# Side-chain swaps in an antibody against a Nocardia CSD protein

The target is a CSD domain-containing protein from Nocardia.

Target sequence: MKTGIVAWYDVKLGYGFIARGAGEKDLFVHFSGLADRDARIPVAGDAVVFDIEVGLRGPKAVNARILAGPGGEPQPAAVPERR

Starting antibody Fv, with each chain numbered sequentially: VH: EVQLQESGPSLVKPSQTLSLTCSVTGDSVTSDDSSWIRKFPGNKLEYMGYIGLFGDTFYHPSLKSRISITRDTSKNQYYLQLNSVTTEDTATYYCARDRGFYWGQGTSVTVSS VL: DIVLTQSPATLSVTPGDSVSLSCRASQSVRFMLHWYQQKSHESPRLLIKYVTLSQSGIPSRFSGSGSGTDFTLSINSVETEDFGMYFCQQRNPKSATFGGGTKLEIK

The predicted pose of the binder on its target:
């Protein structure tokens, strides 16, 4: 699990970038890599946690979850009491 | 190690099209936003625009009528075309990768009769 | 659209002095502000990204601060190798601009 801050995310383009620490390249994140996409879309300044996979265009964030930020905290997932 | 190298003419006549190439090594051209930046005499920098991972483009509003940024993934290169140049387009041109903050070494272009 | 105004345009100092370089944005760029150094005959060198994040190999005498519209690059105890041009940059999906630069020169 890695952490970073959303640099920007564009809803029309369906992707954005996560700012990381000193010396690290900004990390690509596609809409499909957003774990919280049903609750809300990330905005600049959101703190996120994620894993990294290597895709066709290089490294990308996957399973990215919003921890906190100006867009607010994501709502908890519905209780999984289903059959 | 990511490396960027600009190439193209050093002299272009007014009204012609300036065409520059950026050759990328150590990274795929599609793995970062690929931009062009120029430095005028007098040390002013201008961000000209970029081509994104999926081929989306952004151009500086003052240039958008005459600029084109394209790429060729098979050659791992991206390109600048600037149409209808004038002497005010005389500058050092840099290619850059915005997410990694990498810069080429720059190529000097003079627009003169 | 977004204008970055750097001041002063020129800063003449003696090695050992501590200085601050200002960058003001015409509207908020939040934390999307970066600082570059450019010495004669070199490409711009990234010093600090996202206001405060110093890059590997950058001397600790460089630091960044600010938010929103007002940003500062601080250099504690300027060394002779620090003379040159300094630029701030903001970069957003639909806006990317540089400041006019501050020239740091020997007094």
């Amino acid at each position: 699990m890695k952490t970073g801050i959303v640099a920007w995310y564009d809803v029309k383009l369906g992707y954005g970038f996560i700012a990381r620490g000193a010396g690290e390249k900004d990390l690509f994140v596609h809409f499909s890599g957003l774990a919280d996409r049903d609750a809300r879309i990330p905005v600049a300044g959101d703190a996120v946690v994620f894993d990294i996979e290597v895709g066709l265009r290089g490294p990308k964030a996957v399973n990215a979850r919003i921890l906190a930020g100006p867009g607010g905290e994501p709502q908890p997932a519905a209780v999984p009491e289903r059959r | 190690e990511v490396q960027l190298q600009e190439s193209g003419p050093s002299l272009v006549k007014p009204s012609q099209t300036l065409s520059l190439t950026c050759s990328v090594t150590g990274d795929s051209v599609t793995s970062d936003d690929s931009s062009w930046i120029r430095k005028f005499p007098g040390n002013k920098l201008e961000y000209m625009g970029y081509i994104g991972l999926f081929g989306d483009t952004f151009y500086h509003p003052s240039l958008k009528s005459r600029i084109s940024i394209t790429r060729d993934t098979s050659k791992n290169q991206y390109y600048l075309q600037l149409n209808s140049v004038t002497t005010e387009d005389t500058a050092t041109y840099y290619c850059a990768r915005d997410r990694g903050f990498y810069w080429g070494q720059g190529t000097s272009v003079t627009v003169s009769s | 659209d977004i204008v970055l105004t750097q001041s002063p345009a020129t800063l003449s100092v003696t090695p050992g002095d501590s200085v601050s370089l200002s960058c003001r944005a015409s509207q908020s760029v939040r934390f999307m502000l970066h600082w570059y150094q450019q010495k004669s005959h070199e490409s711009p060198r990234l010093l600090i990204k996202y206001v405060t994040l110093s890059q590997s190999g950058i001397p600790s005498r460089f630091s960044g601060s600010g938010s929103g519209t007002d940003f500062t690059l601080s250099i504690n105890s300027v060394e002779t190798e620090d003379f040159g041009m300094y630029f701030c940059q903001q970069r957003n999906p639909k806006s990317a601009t540089f400041g006019g630069g501050t020239k740091l020169e020997i007094k």

Every structure and binding effect described here is a computer prediction, not a measurement.

## Step 1: heavy S31I

Heavy Ser31, in CDR-H1, hydrogen-bonds to the target's Lys25, including through the backbone. With S31I, the binder is predicted to hold the target far less firmly than the starting design, our first reference.

The variant has no reliable pose, so its contacts can't be read. A bulky, greasy side chain may fit poorly where a small polar one sat.

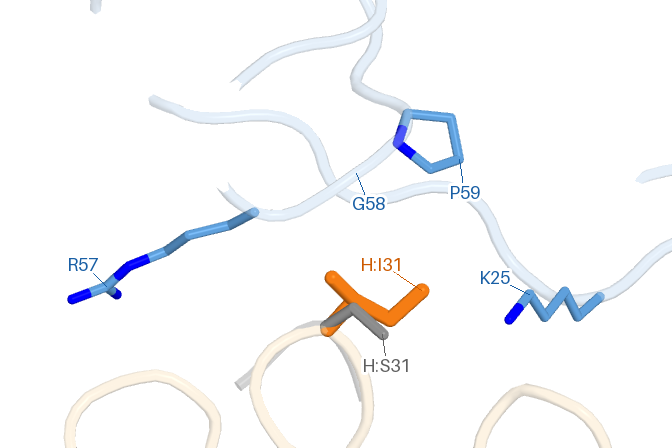
Heavy S31I near target Lys25 and Arg57, with the old side chain gray, the new one orange and target residues blue. Dashes in these pictures mark polar contacts in a single prediction; the text counts only contacts that most of the models share.

## Step 2: heavy F54I

In CDR-H2, heavy Phe54 rests against the target's Tyr15, Phe28 and Arg57. All told, the F54I variant is expected to bind much more weakly than the reference.

No trustworthy complex emerges. Isoleucine is still hydrophobic, which suggests that this aromatic patch needs the broad, flat face of a ring.

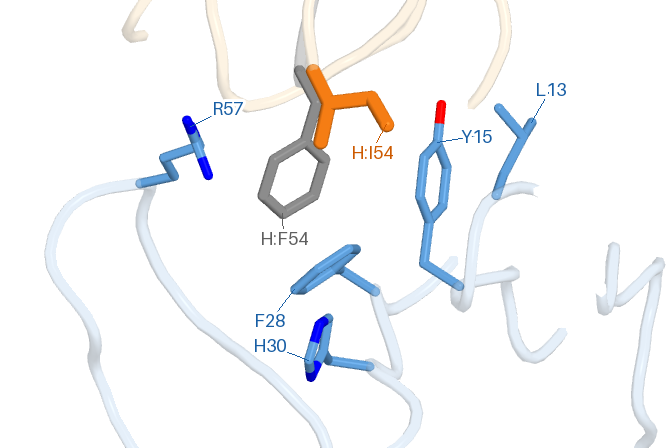
Heavy F54I beside target Tyr15, Phe28, His30 and Arg57.

## Step 3: heavy R99Y

Heavy Arg99, in CDR-H3, lies against target Phe17, Lys25 and Asp26, forming a salt bridge and a backbone-to-backbone hydrogen bond with Asp26. R99Y leaves predicted binding about unchanged, and the reference stays.

Tyrosine keeps the backbone bond and touches target Trp8, Phe17 and Asp26, hydrogen-bonding to Trp8. Light Lys49 takes over the salt bridge, while some CDR-H1 contacts with target Lys25 disappear. Gains and losses seem to cancel.

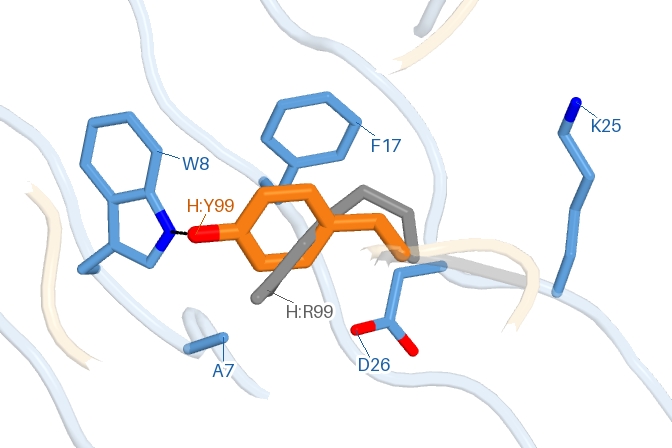
Heavy R99Y with target Trp8, Phe17, Lys25 and Asp26.

## Step 4: light P93S

Light Pro93, in CDR-L3, leans on the target's Trp8. Carrying P93S, the binder forms a modelled interaction far weaker than the reference's.

Its placement on the target is uncertain. Proline stiffens a loop and offers a nonpolar ring to tryptophan, and serine probably replaces neither role.

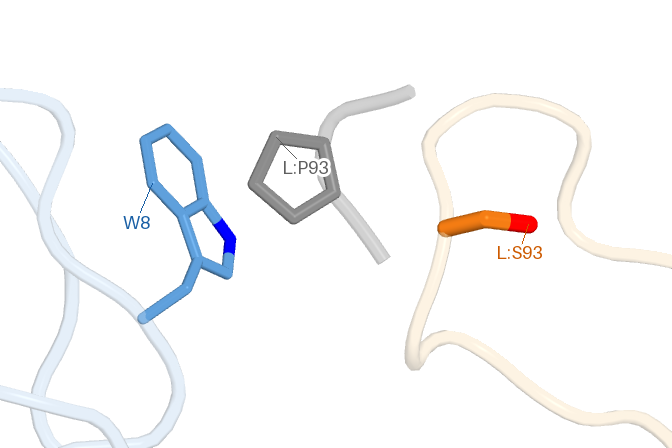
Light P93S near target Trp8, with the variant overlaid on the earlier design's pose.

## Step 5: heavy D33I

Heavy Asp33, in CDR-H1, only grazes target Trp8 and Phe17. With D33I, the binder is predicted to hold the target more firmly, and this becomes the reference.

Isoleucine settles against both rings, likely a better match for them than a carboxylate that prefers water. Heavy Leu53 gains contact and a backbone hydrogen bond with target Tyr15, and heavy Phe54 reaches target His30. In exchange, heavy Ser31 gives up its bonds to target Lys25, and heavy Thr30 leaves target Arg57.

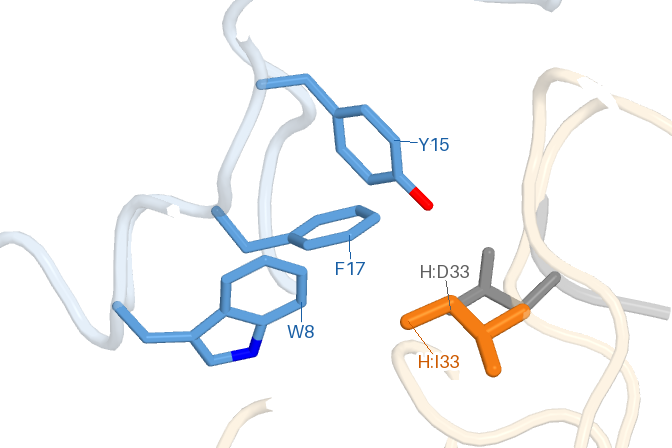
Heavy D33I next to target Trp8, Tyr15 and Phe17.

## Step 6: heavy F54R

Heavy Phe54 now touches the target's Tyr15, Phe28, His30 and Arg57. All told, the F54R variant is computed to bind far more weakly than the reference.

The model finds no convincing arrangement. Arginine can stack on rings, but here it would bring positive charge close to target Arg57. As with isoleucine, losing the aromatic ring is a plausible cause.

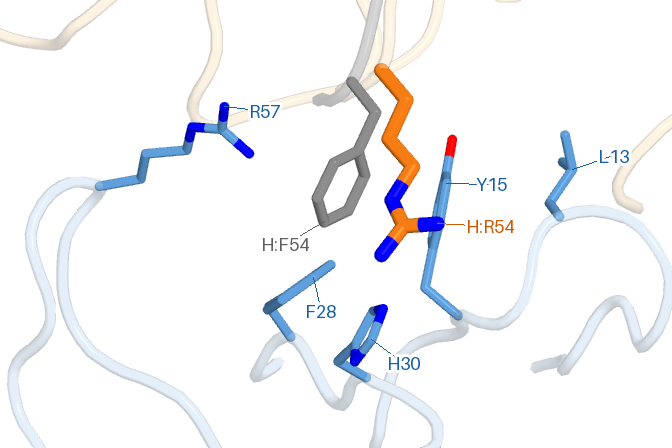
Heavy F54R among target Tyr15, Phe28, His30 and Arg57.

## Step 7: light M32N

Light Met32, in CDR-L1, sits against the target's Ala7. M32N strengthens predicted binding and joins D33I in the reference.

Asparagine hydrogen-bonds to the backbone of Ala7. Next door, light Arg30 nestles against target Ala44, and light Phe31 picks up target Val6. A compact amide seems well suited to this strand's exposed backbone, and may let the loop settle closer.

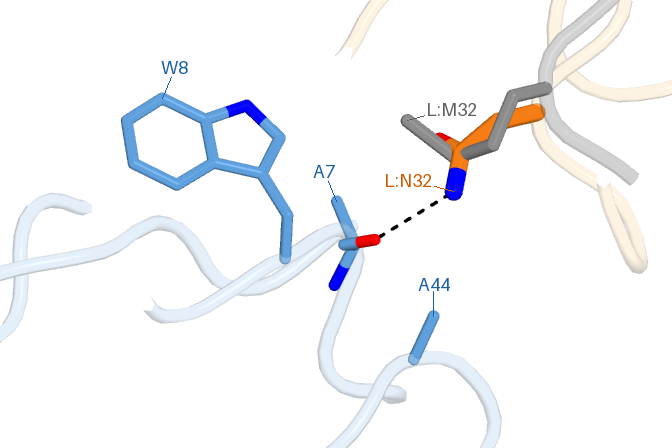
Light M32N with target Ala7, Trp8 and Ala44.

## Step 8: heavy S31L

In the current reference, heavy Ser31 makes only glancing contact with target Lys25 and Arg57. Carrying S31L, the binder forms an interaction predicted to be much weaker.

Leucine does lie against Arg57, but heavy Leu53 loses its backbone hydrogen bond to that residue, and heavy Asp56 no longer rests on target Tyr15. Together with S31I, this suggests that hydrophobic bulk here disturbs the surrounding fit.

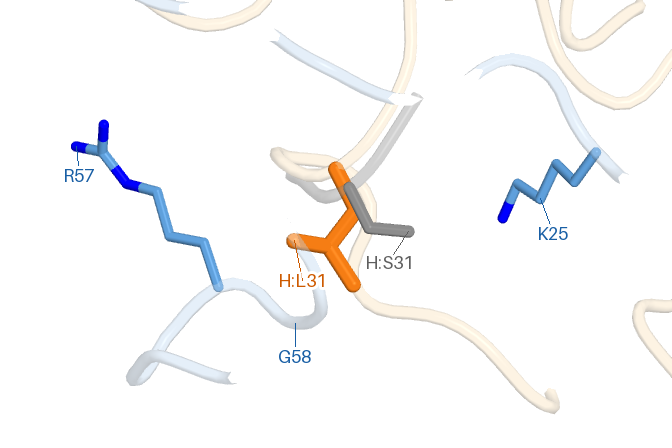
Heavy S31L near target Lys25, Arg57 and Gly58.

## Step 9: heavy L53Y

Heavy Leu53, in CDR-H2, contacts target Tyr15, Phe17, Phe28 and Arg57, with backbone hydrogen bonds to Tyr15 and Arg57. With L53Y, the binder is expected to hold the target about as firmly, so the reference is unchanged.

Tyrosine keeps all these contacts, and heavy Ser31 gains a hydrogen bond to the backbone of target Arg57. There is apparently room for a ring, though the contacts don't explain why it brings no benefit.

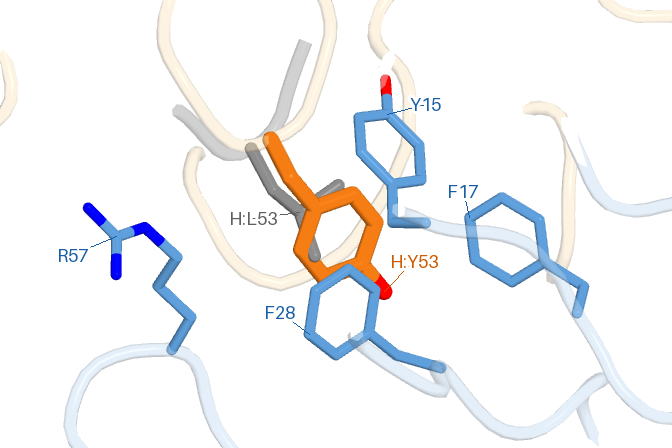
Heavy L53Y against target Tyr15, Phe17, Phe28 and Arg57.

## Step 10: heavy L53F

This swap replaces the same leucine, lodged among target Tyr15, Phe17, Phe28 and Arg57, with phenylalanine. All told, the L53F variant is predicted to bind more strongly, and it becomes the reference.

Phenylalanine preserves leucine's contacts, and heavy Ser31 again bonds to the target's Arg57 backbone. In addition, heavy Ile33 reaches target Tyr15, and heavy Asp98 meets target Phe17. A nonpolar ring probably fills this aromatic patch well, while tyrosine's hydroxyl may cancel the advantage.

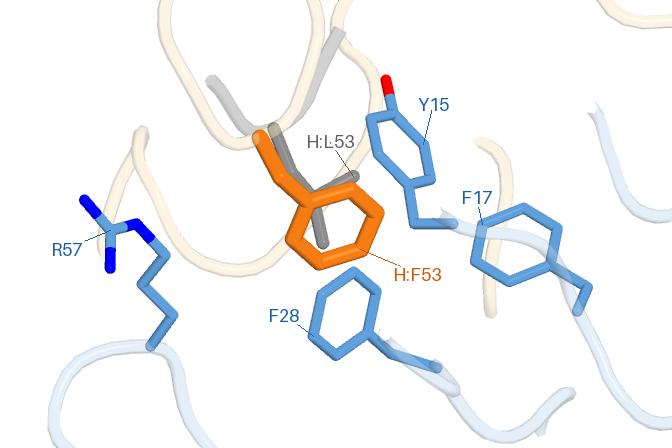
Heavy L53F against target Tyr15, Phe17, Phe28 and Arg57.

## Step 11: light P93S

Light Pro93 now rests on both Trp8 and Asp10 of the target. On this background, P93S greatly weakens modelled binding.

Serine makes no lasting contact. Light Arg91 loses its salt bridge to target Asp26, and the recent contacts from heavy Ile33 and Asp98 vanish, though heavy Arg99 moves against target Lys25. Such scattered changes suggest that proline helps seat the whole antibody.

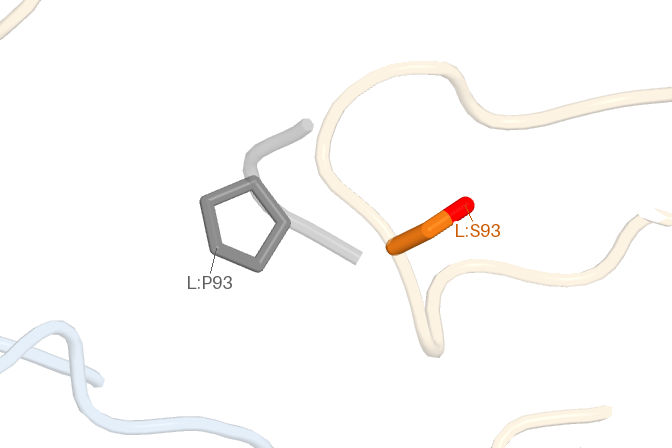
Light P93S, with the old binder overlaid on the new pose and no target residue near enough to draw.

## Step 12: light L53Q

Light Leu53, in CDR-L2, touches Ala22 in a target loop. Carrying L53Q, the binder forms a computed interaction weaker than the reference's.

Glutamine contacts target Gly21 and Ala22 and hydrogen-bonds to the Ala22 backbone, while heavy Ile33 slips off target Tyr15. The new bond may merely replace one with water, too little to repay the lost hydrophobic contact.

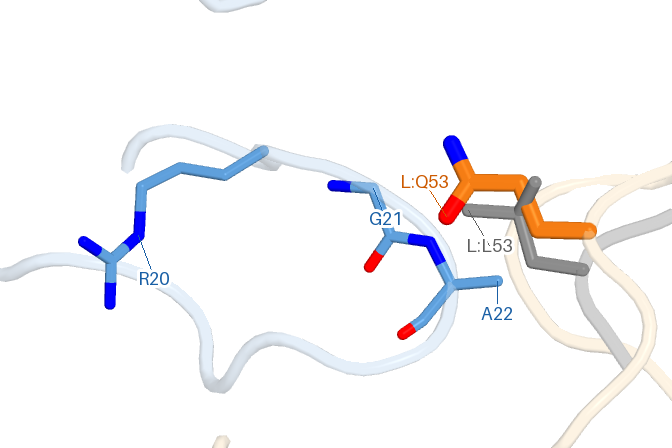
Light L53Q beside target Arg20, Gly21 and Ala22.

## Step 13: light N32R

Light Asn32 hydrogen-bonds to the backbone of target Ala7. With N32R, the binder is predicted to hold the target far less firmly.

Arginine keeps that bond and also reaches target Trp8. However, light Phe31 leaves target Val6, and the salt bridge from light Arg91 to target Asp26 breaks. The bond alone is evidently not enough: a long, charged side chain probably crowds its neighbors.

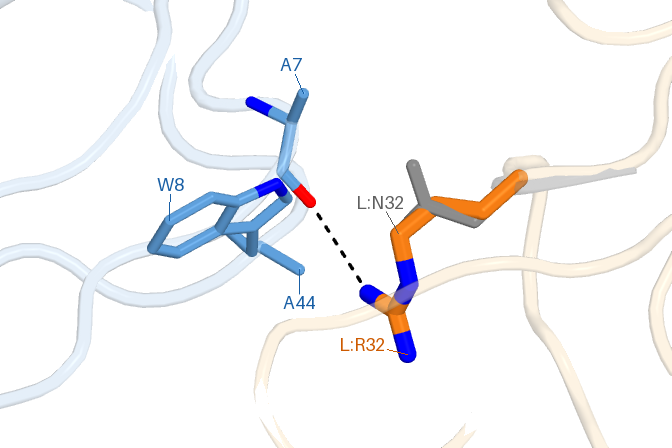
Light N32R with target Ala7, Trp8 and Ala44.

## Step 14: heavy F53H

Heavy Phe53 sits among target Tyr15, Phe17, Phe28 and Arg57, with backbone hydrogen bonds to Tyr15 and Arg57. All told, the F53H variant is expected to bind much more weakly.

Histidine loses the Phe17 contact and the bond to Tyr15. The contacts that heavy Ser31, Ile33 and Asp98 gained with L53F go too. Its smaller, more polar ring seems unable to fill phenylalanine's place.

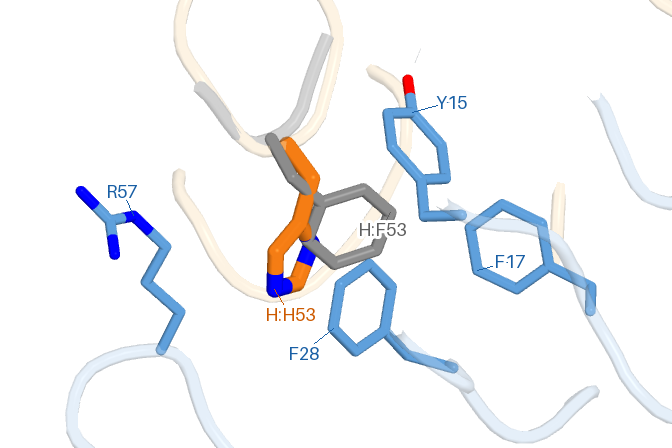
Heavy F53H among target Tyr15, Phe17, Phe28 and Arg57.

## Step 15: heavy F53E

Here glutamate replaces heavy Phe53, in the same cluster of target Tyr15, Phe17, Phe28 and Arg57. F53E sharply weakens predicted binding.

No dependable pose results. Glutamate could in principle pair with Arg57, but burying a charge among aromatic rings is likely too costly. The swaps at this position point to a need for nonpolar bulk.

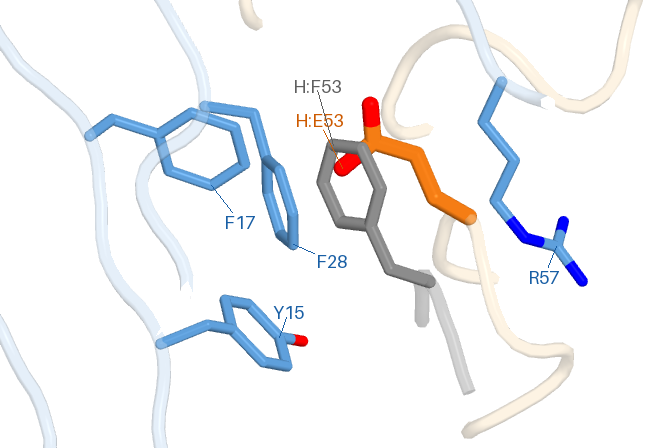
Heavy F53E beside target Tyr15, Phe17, Phe28 and Arg57.

## Step 16: heavy R99Y

Heavy Arg99 now touches target Phe17 and keeps its backbone bond with Asp26, while sitting near the like charge of target Lys25. Carrying R99Y, the binder forms a modelled interaction far weaker than the reference's.

Tyrosine makes the same contacts as in step 3, and salt bridges form from heavy Asp27 to target Lys25 and from light Lys49 to target Asp26. Yet the contacts gained with L53F are lost. A swap that was neutral earlier may now be disrupting a closer fit.

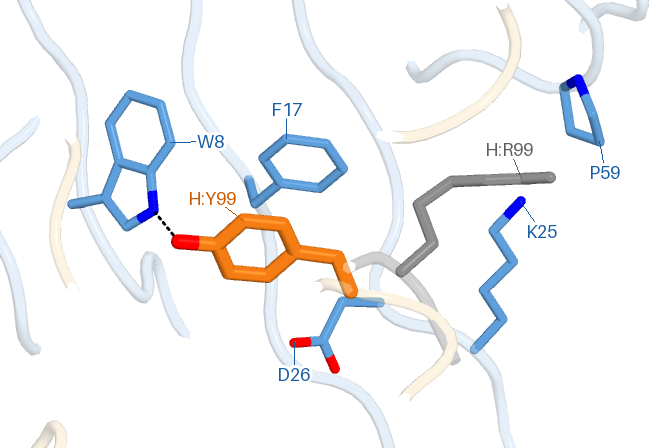
Heavy R99Y with target Trp8, Phe17, Lys25 and Asp26.

## Step 17: heavy D56V

Heavy Asp56, in CDR-H2, lies against target Leu13 and Tyr15 and hydrogen-bonds to Tyr15. With D56V, the binder is predicted to hold the target much less firmly.

Valine only brushes Leu13, and heavy Phe53 no longer presses on target Arg57. Valine's side chain cannot accept a hydrogen bond, so the swap probably removes an anchor for this loop.

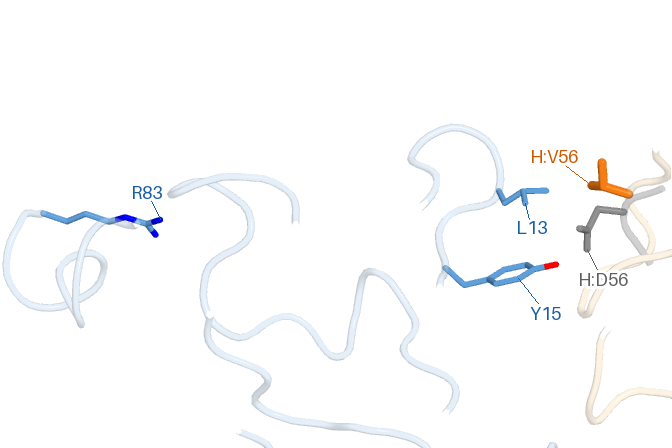
Heavy D56V near target Leu13, Tyr15 and Arg83.

## The resulting design

The best design is the reference from step 10, carrying heavy D33I/L53F and light M32N. It is predicted to bind far better than the starting antibody, with a confidently modelled interface.

Final sequence: VH: EVQLQESGPSLVKPSQTLSLTCSVTGDSVTSDISSWIRKFPGNKLEYMGYIGFFGDTFYHPSLKSRISITRDTSKNQYYLQLNSVTTEDTATYYCARDRGFYWGQGTSVTVSS VL: DIVLTQSPATLSVTPGDSVSLSCRASQSVRFNLHWYQQKSHESPRLLIKYVTLSQSGIPSRFSGSGSGTDFTLSINSVETEDFGMYFCQQRNPKSATFGGGTKLEIK

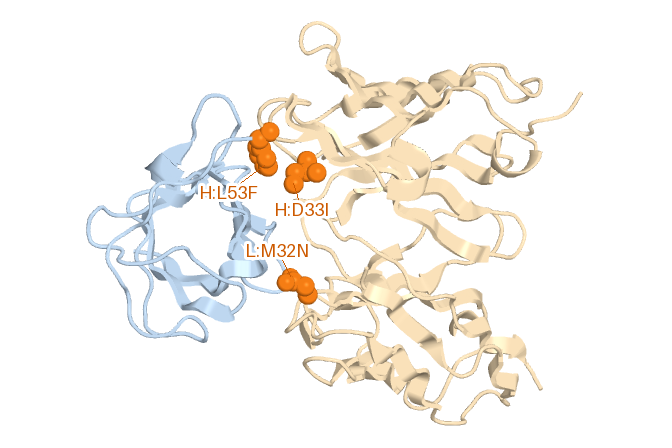
The final complex, with the target pale blue, the binder pale orange and the changed side chains as orange spheres.

## What this target wants

The predictions favor nonpolar cover for the target's aromatic face of Trp8, Tyr15, Phe17 and Phe28. That means isoleucine at heavy 33, phenylalanine at heavy 53 and 54, and proline at light 93. At the edge, leucine suits light 53 against target Ala22.

Around that core, they favor compact polar residues: heavy Ser31 at the target's Arg57 backbone, heavy Asp56 at target Tyr15 and light Asn32 at the target's Ala7 backbone. Arginine is preferred to tyrosine at heavy 99 in the final setting. Target Asp26 is also held by light Tyr50 and Arg91, though neither was varied.

The predictions argue against charge or histidine at heavy 53, removing the ring at heavy 54 or light 93, greasy side chains at heavy 31 or 56, and arginine at light 32. Above all, they disfavor gaining a local contact at the expense of the surrounding fit.